Engineer: The target is the TipAS antibiotic-recognition domain-containing protein from Actinomycetota bacterium, and both chains are numbered sequentially.

Target: MIENPYAKEAEALWANEYRASVKRFGLLTDSQQSEAANQGEIIRDELAPLFLSGLPVDADRVQALVKAHHDWVCLFWSPTREQYIALGEMYSADPRFTEFYEVKAKGLTEFIGEAIRVWSEANL

Starting nanobody: QVQLQESGGGLVQAGGSLRLSCAASEHLPNIQRMGWFRQAPGKEREFVAAIEVDDDETYYADSVKGRFTISRDNAKRTQYLQMSSLKPEDTAVYYCAAIDQRVSYRDSRSRRYWGQGTQVTVSS

Modelled complex:
Amino acid sequence: MIENPYAKEAEALWANEYRASVKRFGLLTDSQQSEAANQGEIIRDELAPLFLSGLPVDADRVQALVKAHHDWVCLFWSPTREQYIALGEMYSADPRFTEFYEVKAKGLTEFIGEAIRVWSEANL
Amino acid sequence: QVQLQESGGGLVQAGGSLRLSCAASEHLPNIQRMGWFRQAPGKEREFVAAIEVDDDETYYADSVKGRFTISRDNAKRTQYLQMSSLKPEDTAVYYCAAIDQRVSYRDSRSRRYWGQGTQVTVSS
Repeated sequence: MIENPYAKEAEALWANEYRASVKRFGLLTDSQQSEAANQGEIIRDELAPLFLSGLPVDADRVQALVKAHHDWVCLFWSPTREQYIALGEMYSADPRFTEFYEVKAKGLTEFIGEAIRVWSEANL
Repeated sequence: QVQLQESGGGLVQAGGSLRLSCAASEHLPNIQRMGWFRQAPGKEREFVAAIEVDDDETYYADSVKGRFTISRDNAKRTQYLQMSSLKPEDTAVYYCAAIDQRVSYRDSRSRRYWGQGTQVTVSS
């Protein structure tokens, strides 16, 4: 069972859509759920070298990874623009998510949060 | 205004070692990160290694972990890449970089300074 990293915050802010996406995710096979769990690490691992190179948050390659992150989040629920921006900001507020990103690069958590804001404003 | 100059490249046999140096023309007061990138013919420039200025934390591409070591000497305004166990796949032009990257949800600007590159050729 893959833990939904957004469970408490998502439920508090987006309860009906969150519950629907949890049901959809729970219907996946164990293999499909494992692939979804790996996607978060893949996105982080691909984003870190871009961040380390000093690319800005609106660079095409960075924005493409944010789109992949959004597709991954949508396995759980379909956030509005404001909800997705708030999700990105929460990463810096919650040590569990901060540690997930910071192990690859110091500052990566704030970088993805800002990249999410830019992508959300242009695409949602 | 800031100029970075690489040195130490050359031809080396597989399994050999080289030490690259990168000197800055002047003090870099707002740089958060220094690093090395490389570009093989027909390929995109890729991340190799980085070091954080404030705490000397280091990050490496998976392809060089355990073989390359980045370091710096702030008094000499110089950074180094010690390369060991070199492989033909490491053949590339190596670029040093100094990065002023501000990461906040309100400011996504970044500034990157690049050297001119130094050729490393690893023969089998």

Analyst: Every structure and binding effect here is computed, not measured.

Engineer: In the binder's CDR2, D54 and D55 form salt bridges with target K106, and Y59 hydrogen-bonds to its backbone. In CDR3, Y105 rests on target E114. Does D54Q/D55P/Y59H/Y105E bind more or less avidly?

Analyst: Far less avidly, by prediction, with no reliable pose. Losing both acids beside the lysine may matter, but no single change can be blamed.

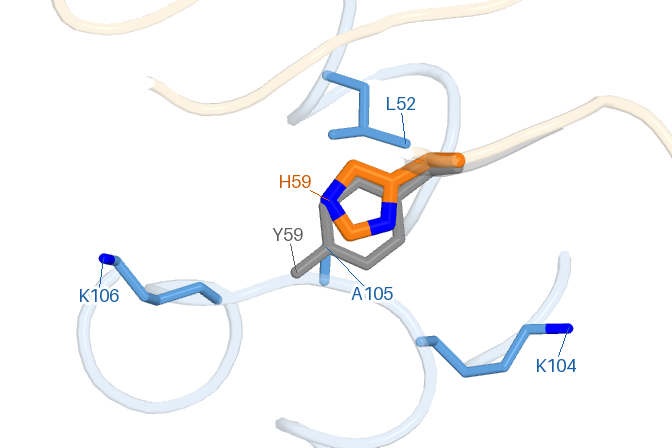
Y59H near target L52 and K104–K106, with the old side chain gray, the new one orange and the target blue. These views use one predicted model apiece and draw its polar contacts as dashes; the text counts only contacts that most of the models share.

Engineer: Binder R33, in CDR1, lies against target F51 and L52, while CDR3 serines 104, 108 and 110 only graze the target. Would R33A/S104T/S108D/S110P be a step backward?

Analyst: Yes, predicted binding worsens sharply, and no dependable pose emerges. Alanine may be too short to replace arginine.

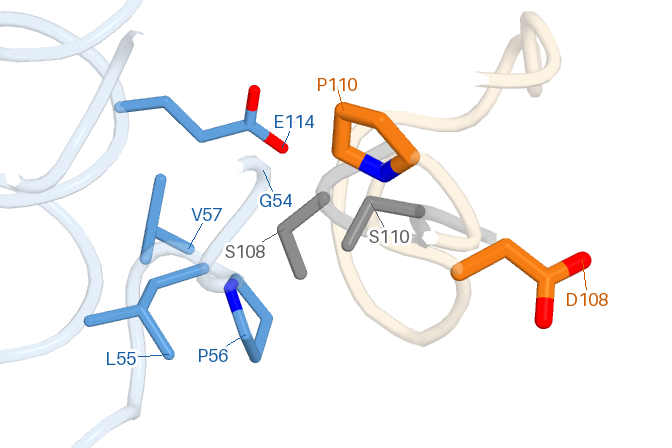
S110P and S108D near target G54–V57 and E114.

Engineer: R33S/D55E/Y59W/D107Y alters three contacting binder residues and D107, which has no lasting contact. Would binding suffer?

Analyst: Yes, badly in the model, leaving the pose uncertain. These effects cannot be separated.

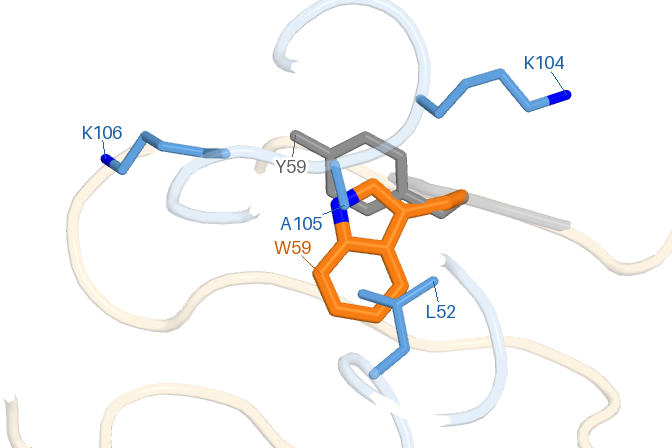
Y59W beside target L52 and K104–K106.

Engineer: Binder E52, in CDR2, just brushes target L52 and K106. Would E52F strengthen the grip?

Analyst: Yes, it strengthens predicted binding, and this variant becomes the parent. The ring packs against both residues, probably suiting the leucine and the lysine's hydrocarbon stem better than a carboxylate does. Binder R33 gains a hydrogen bond to target L52's backbone, while binder Y59 slips off that leucine.

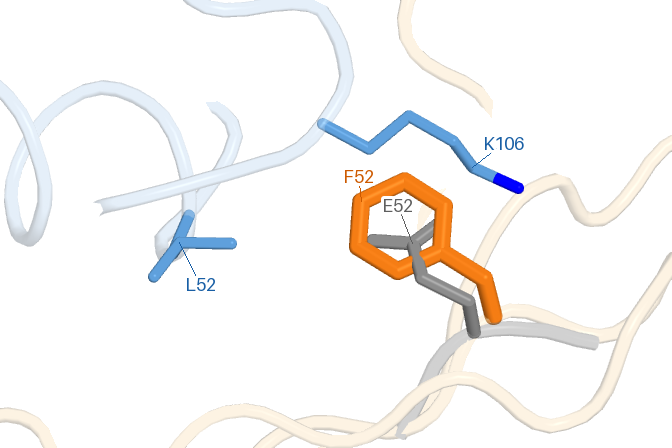
E52F beside target L52 and K106.

Engineer: Binder E57, also in CDR2, grazes target K106. Does E57Y bind more or less avidly than the parent?

Analyst: Much less avidly, the model says, and it finds no convincing pose. So slight a contact hardly explains that, though negative charge near the lysine may help.

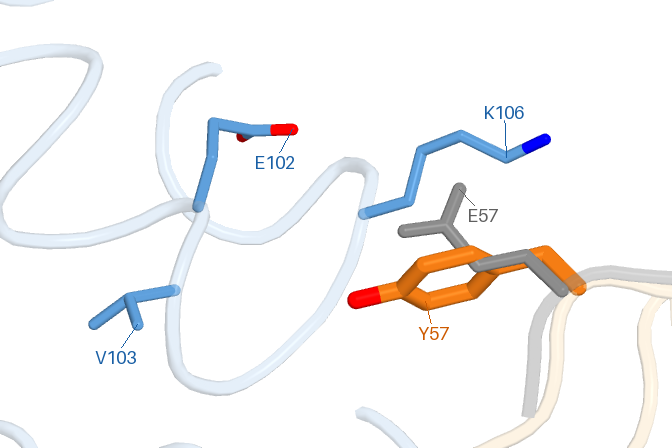
E57Y near target E102, V103 and K106.

Engineer: Binder R33 holds target F51 and L52, D55 and Y59 hold target K106, and S110 skims target G54. Is R33S/D55V/Y59F/S110L a step backward?

Analyst: Yes, a large predicted one, without a settled pose. Several polar groups vanish together, so the cause is unclear.

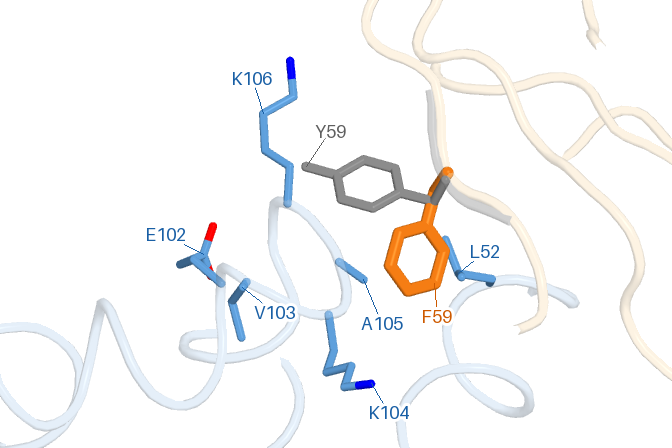
Y59F near target L52 and E102–K106.

Engineer: Binder F52 and D54 both engage target K106, while Y105 now only brushes target V57 and E114, and D107 target P56. Would binding suffer with F52W/D54K/Y105P/D107Q?

Analyst: No, it is expected to hold steady, so the parent stays. Tryptophan keeps the ring's contacts. The salt bridge from binder position 54 disappears, but binder E57 forms one with target K106, perhaps compensating. Gains and losses could be cancelling.

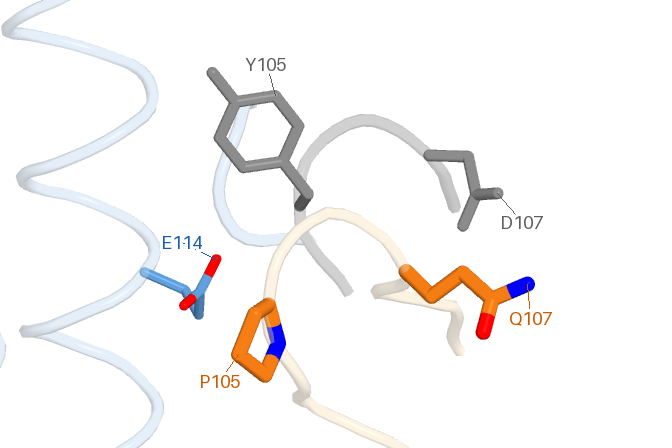
Y105P and D107Q near target E114.

Engineer: Binder A50, in CDR2, lightly touches target L52. Would A50E/D54T/D55E/S110D, which also alters both salt bridges to target K106 and the serine by target G54, strengthen the grip?

Analyst: No, the predicted grip weakens greatly, with no trustworthy pose. A charge crowded against the leucine is one possible cause.

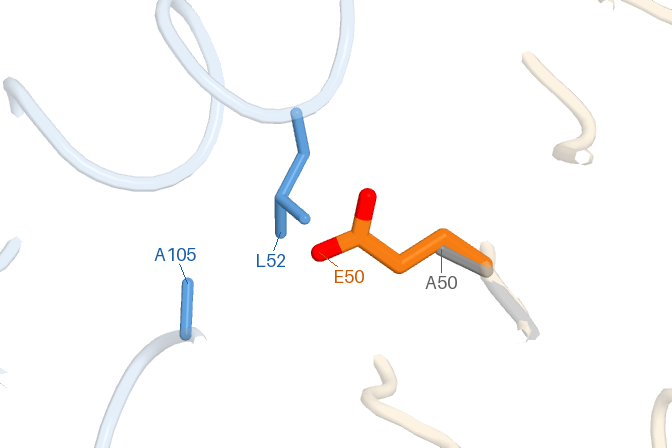
A50E near target L52 and A105.

Engineer: Binder Y59 lies along target K104, A105 and K106, hydrogen-bonding to the last one's backbone. Does Y59Q alone bind more or less avidly?

Analyst: Far less avidly in the prediction, and the pose is unresolved. Glutamine can hydrogen-bond but lacks a broad, flat face. Histidine, tryptophan and phenylalanine also appear in losing variants, so tyrosine's particular shape and hydroxyl may both count, though those three come with other changes.

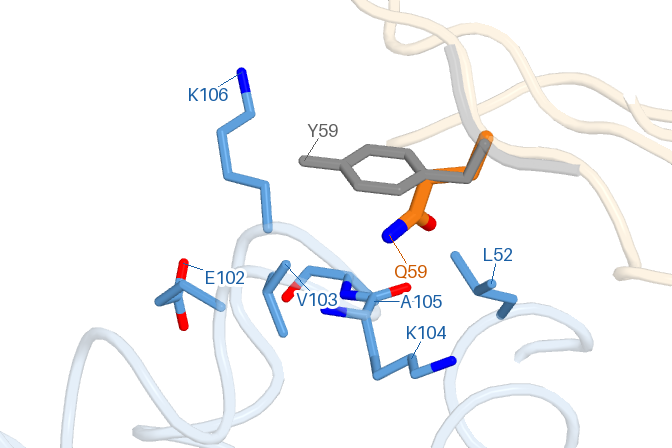
Y59Q near target L52 and E102–K106.

Engineer: Binder R33 packs against target F51 and L52 and hydrogen-bonds to both backbones. Would R33S alone be a step backward?

Analyst: Yes, modelled binding worsens steeply, with no credible pose. Serine probably cannot reach that loop-helix edge. This change might by itself account for the earlier losses that include it.

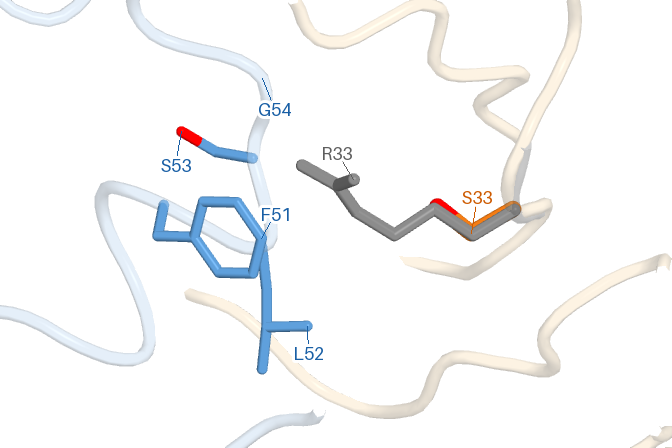
R33S near target F51–G54.

Engineer: Binder Y105 has just its light contact with target V57 and E114. With Y105P alone, would binding suffer?

Analyst: No, predicted binding actually improves, making this the parent. Proline itself only grazes target E114 and R117, but neighboring binder R106 now packs on R117 and makes a backbone hydrogen bond with E114. Binder Y59 also regains target L52. Proline restricts the backbone, so it may set CDR3 in a favorable shape.

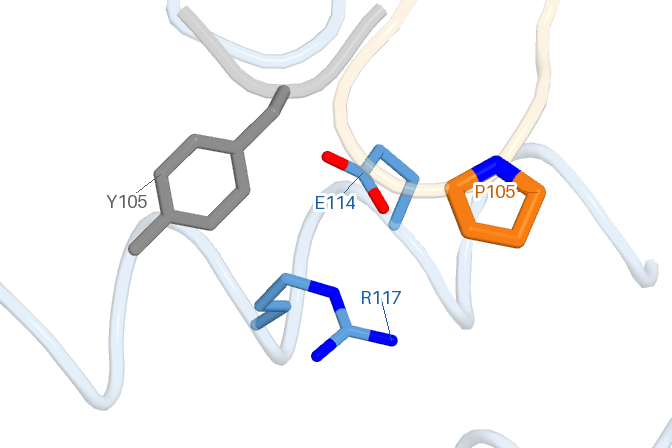
Y105P near target E114 and R117.

Engineer: Binder R33 still bonds to the backbones of target F51 and L52 and leans on the leucine. Would R33K strengthen the grip?

Analyst: No, computed binding stays roughly where it is, and the parent is kept. Lysine retains the packing without the hydrogen bonds. Given the serine result, length and positive charge seem to matter more than those bonds.

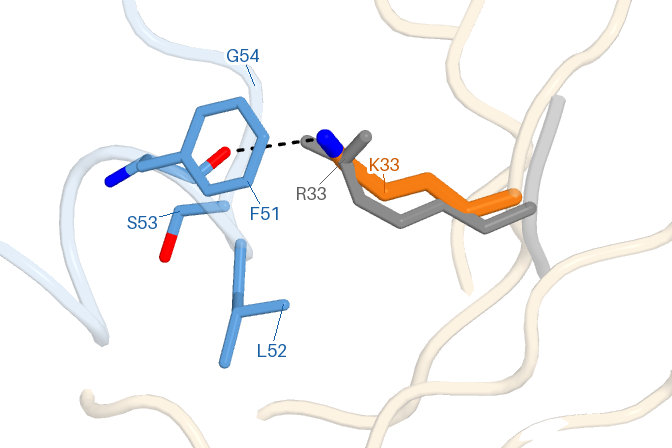
R33K beside target F51–G54.

Engineer: Binder P29 in CDR1 and T58 in CDR2 make no stable contact, R33 sits on target L52, and S108 skims target V57 and E114. Does P29S/R33K/T58A/S108R bind more or less avidly?

Analyst: More avidly, by prediction, and all four changes carry forward. Binder R108 packs on target V57 and V118 and forms a salt bridge with E114, despite the like charge of target R117 nearby. Binder K33 and Q101 hydrogen-bond to target F51's backbone, and binder F52 reaches that residue too, while binder F47 and I99 lose some packing. The arginine's long stem and charged tip suit its mixed patch, but no variant isolates its contribution.

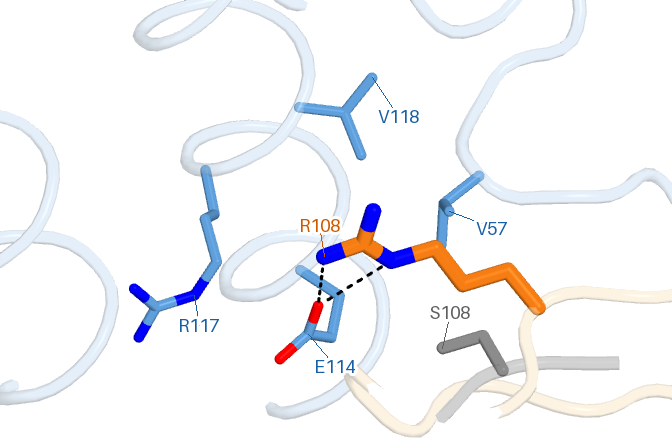
S108R among target V57, E114, R117 and V118.

Engineer: Binder N30, in CDR1, has no regular contact with the target. Would N30D be a step backward?

Analyst: No, the prediction is more like standing still, and the parent remains. Aspartate also stays clear of the target, which probably explains the indifference.

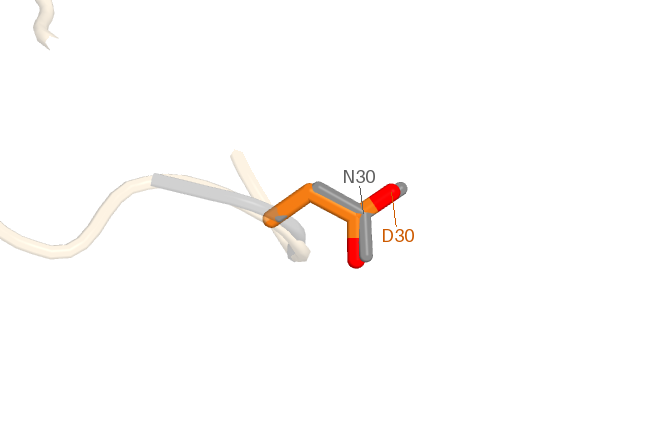
N30D, with no target residue close enough to draw.

Engineer: Binder V103 packs on target F111 and E114, R108 holds its new contacts, and N30 and R106 have no steady ones in this parent. Would binding suffer with N30G/V103I/R106G/R108T?

Analyst: Yes, heavily in the model, with no clear pose. Threonine cannot make the arginine's salt bridge, but a bulkier isoleucine or loops loosened by glycine could also contribute.

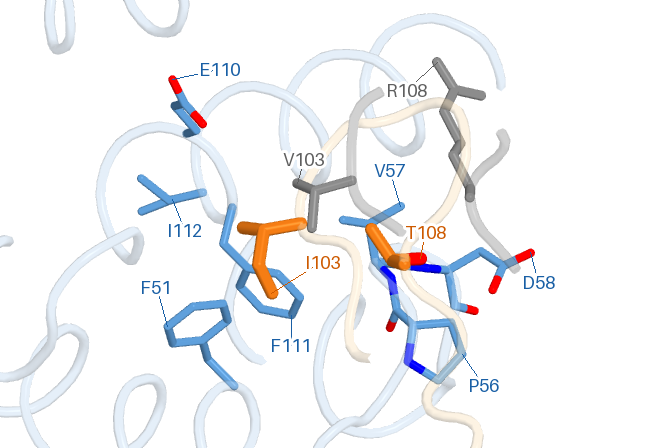
R108T and V103I near target F51, P56, V57, E110 and F111.

Engineer: Binder F52 touches target F51, L52 and K106. Would F52L strengthen the grip?

Analyst: No, it weakens the predicted grip greatly. The new leucine keeps only target K106, and binder K33 trades its hydrogen bond to target F51 for packing. Hydrophobicity alone seems insufficient: a broad ring apparently spans this site better than leucine or glutamate.

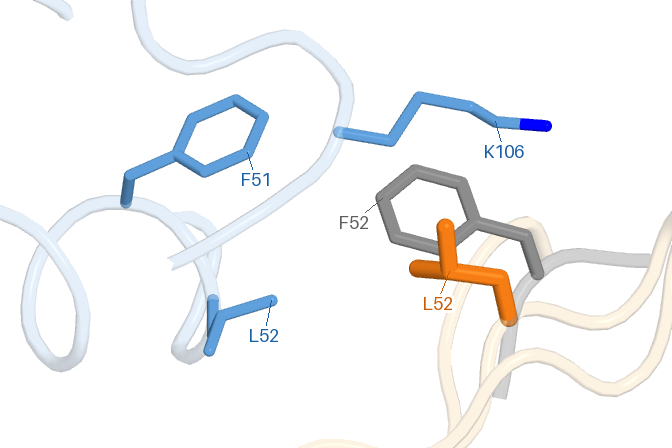
F52L near target F51, L52 and K106.

Engineer: Which design is best overall, and what does this target want?

Analyst: The best carries P29S/R33K/E52F/T58A/Y105P/S108R. It is predicted to bind far better than the start, with a confidently modelled interface.

Final nanobody: QVQLQESGGGLVQAGGSLRLSCAASEHLSNIQKMGWFRQAPGKEREFVAAIFVDDDEAYYADSVKGRFTISRDNAKRTQYLQMSSLKPEDTAVYYCAAIDQRVSPRDRRSRRYWGQGTQVTVSS

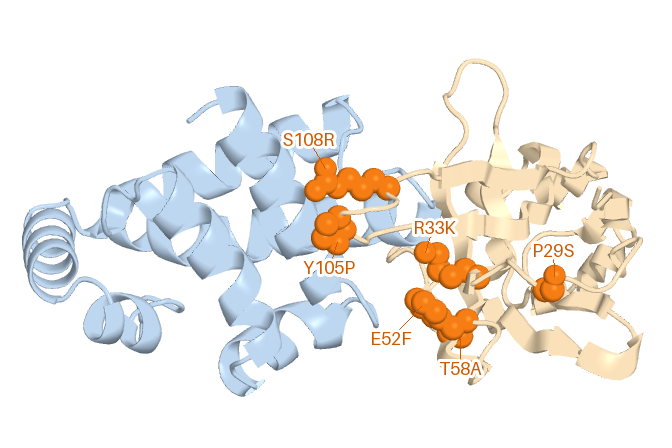
The final complex, with the target pale blue, the binder pale orange and side chains that differ from the start as orange spheres.

Analyst: Around target F51, L52 and K106, the predictions favor a long, positive side chain at binder position 33, an aromatic ring at 52 and tyrosine at 59. They also favor acids near that lysine: binder D54 and D55 form the salt bridges and E57 is worth keeping, although D54 appears replaceable in one combination.

Against the target helix bearing E114, they favor proline at binder 105 and, less certainly, arginine at 108, with V103 packing on target F111. Binder Q101, S110 and R112 hydrogen-bond to the target backbone from F51 to L55, and framework F37 and F47 cover target S53 and L52, though none is tested alone.

The changes to avoid, by prediction, are a short side chain at binder 33, leucine at 52, tyrosine at 57 and glutamine at 59.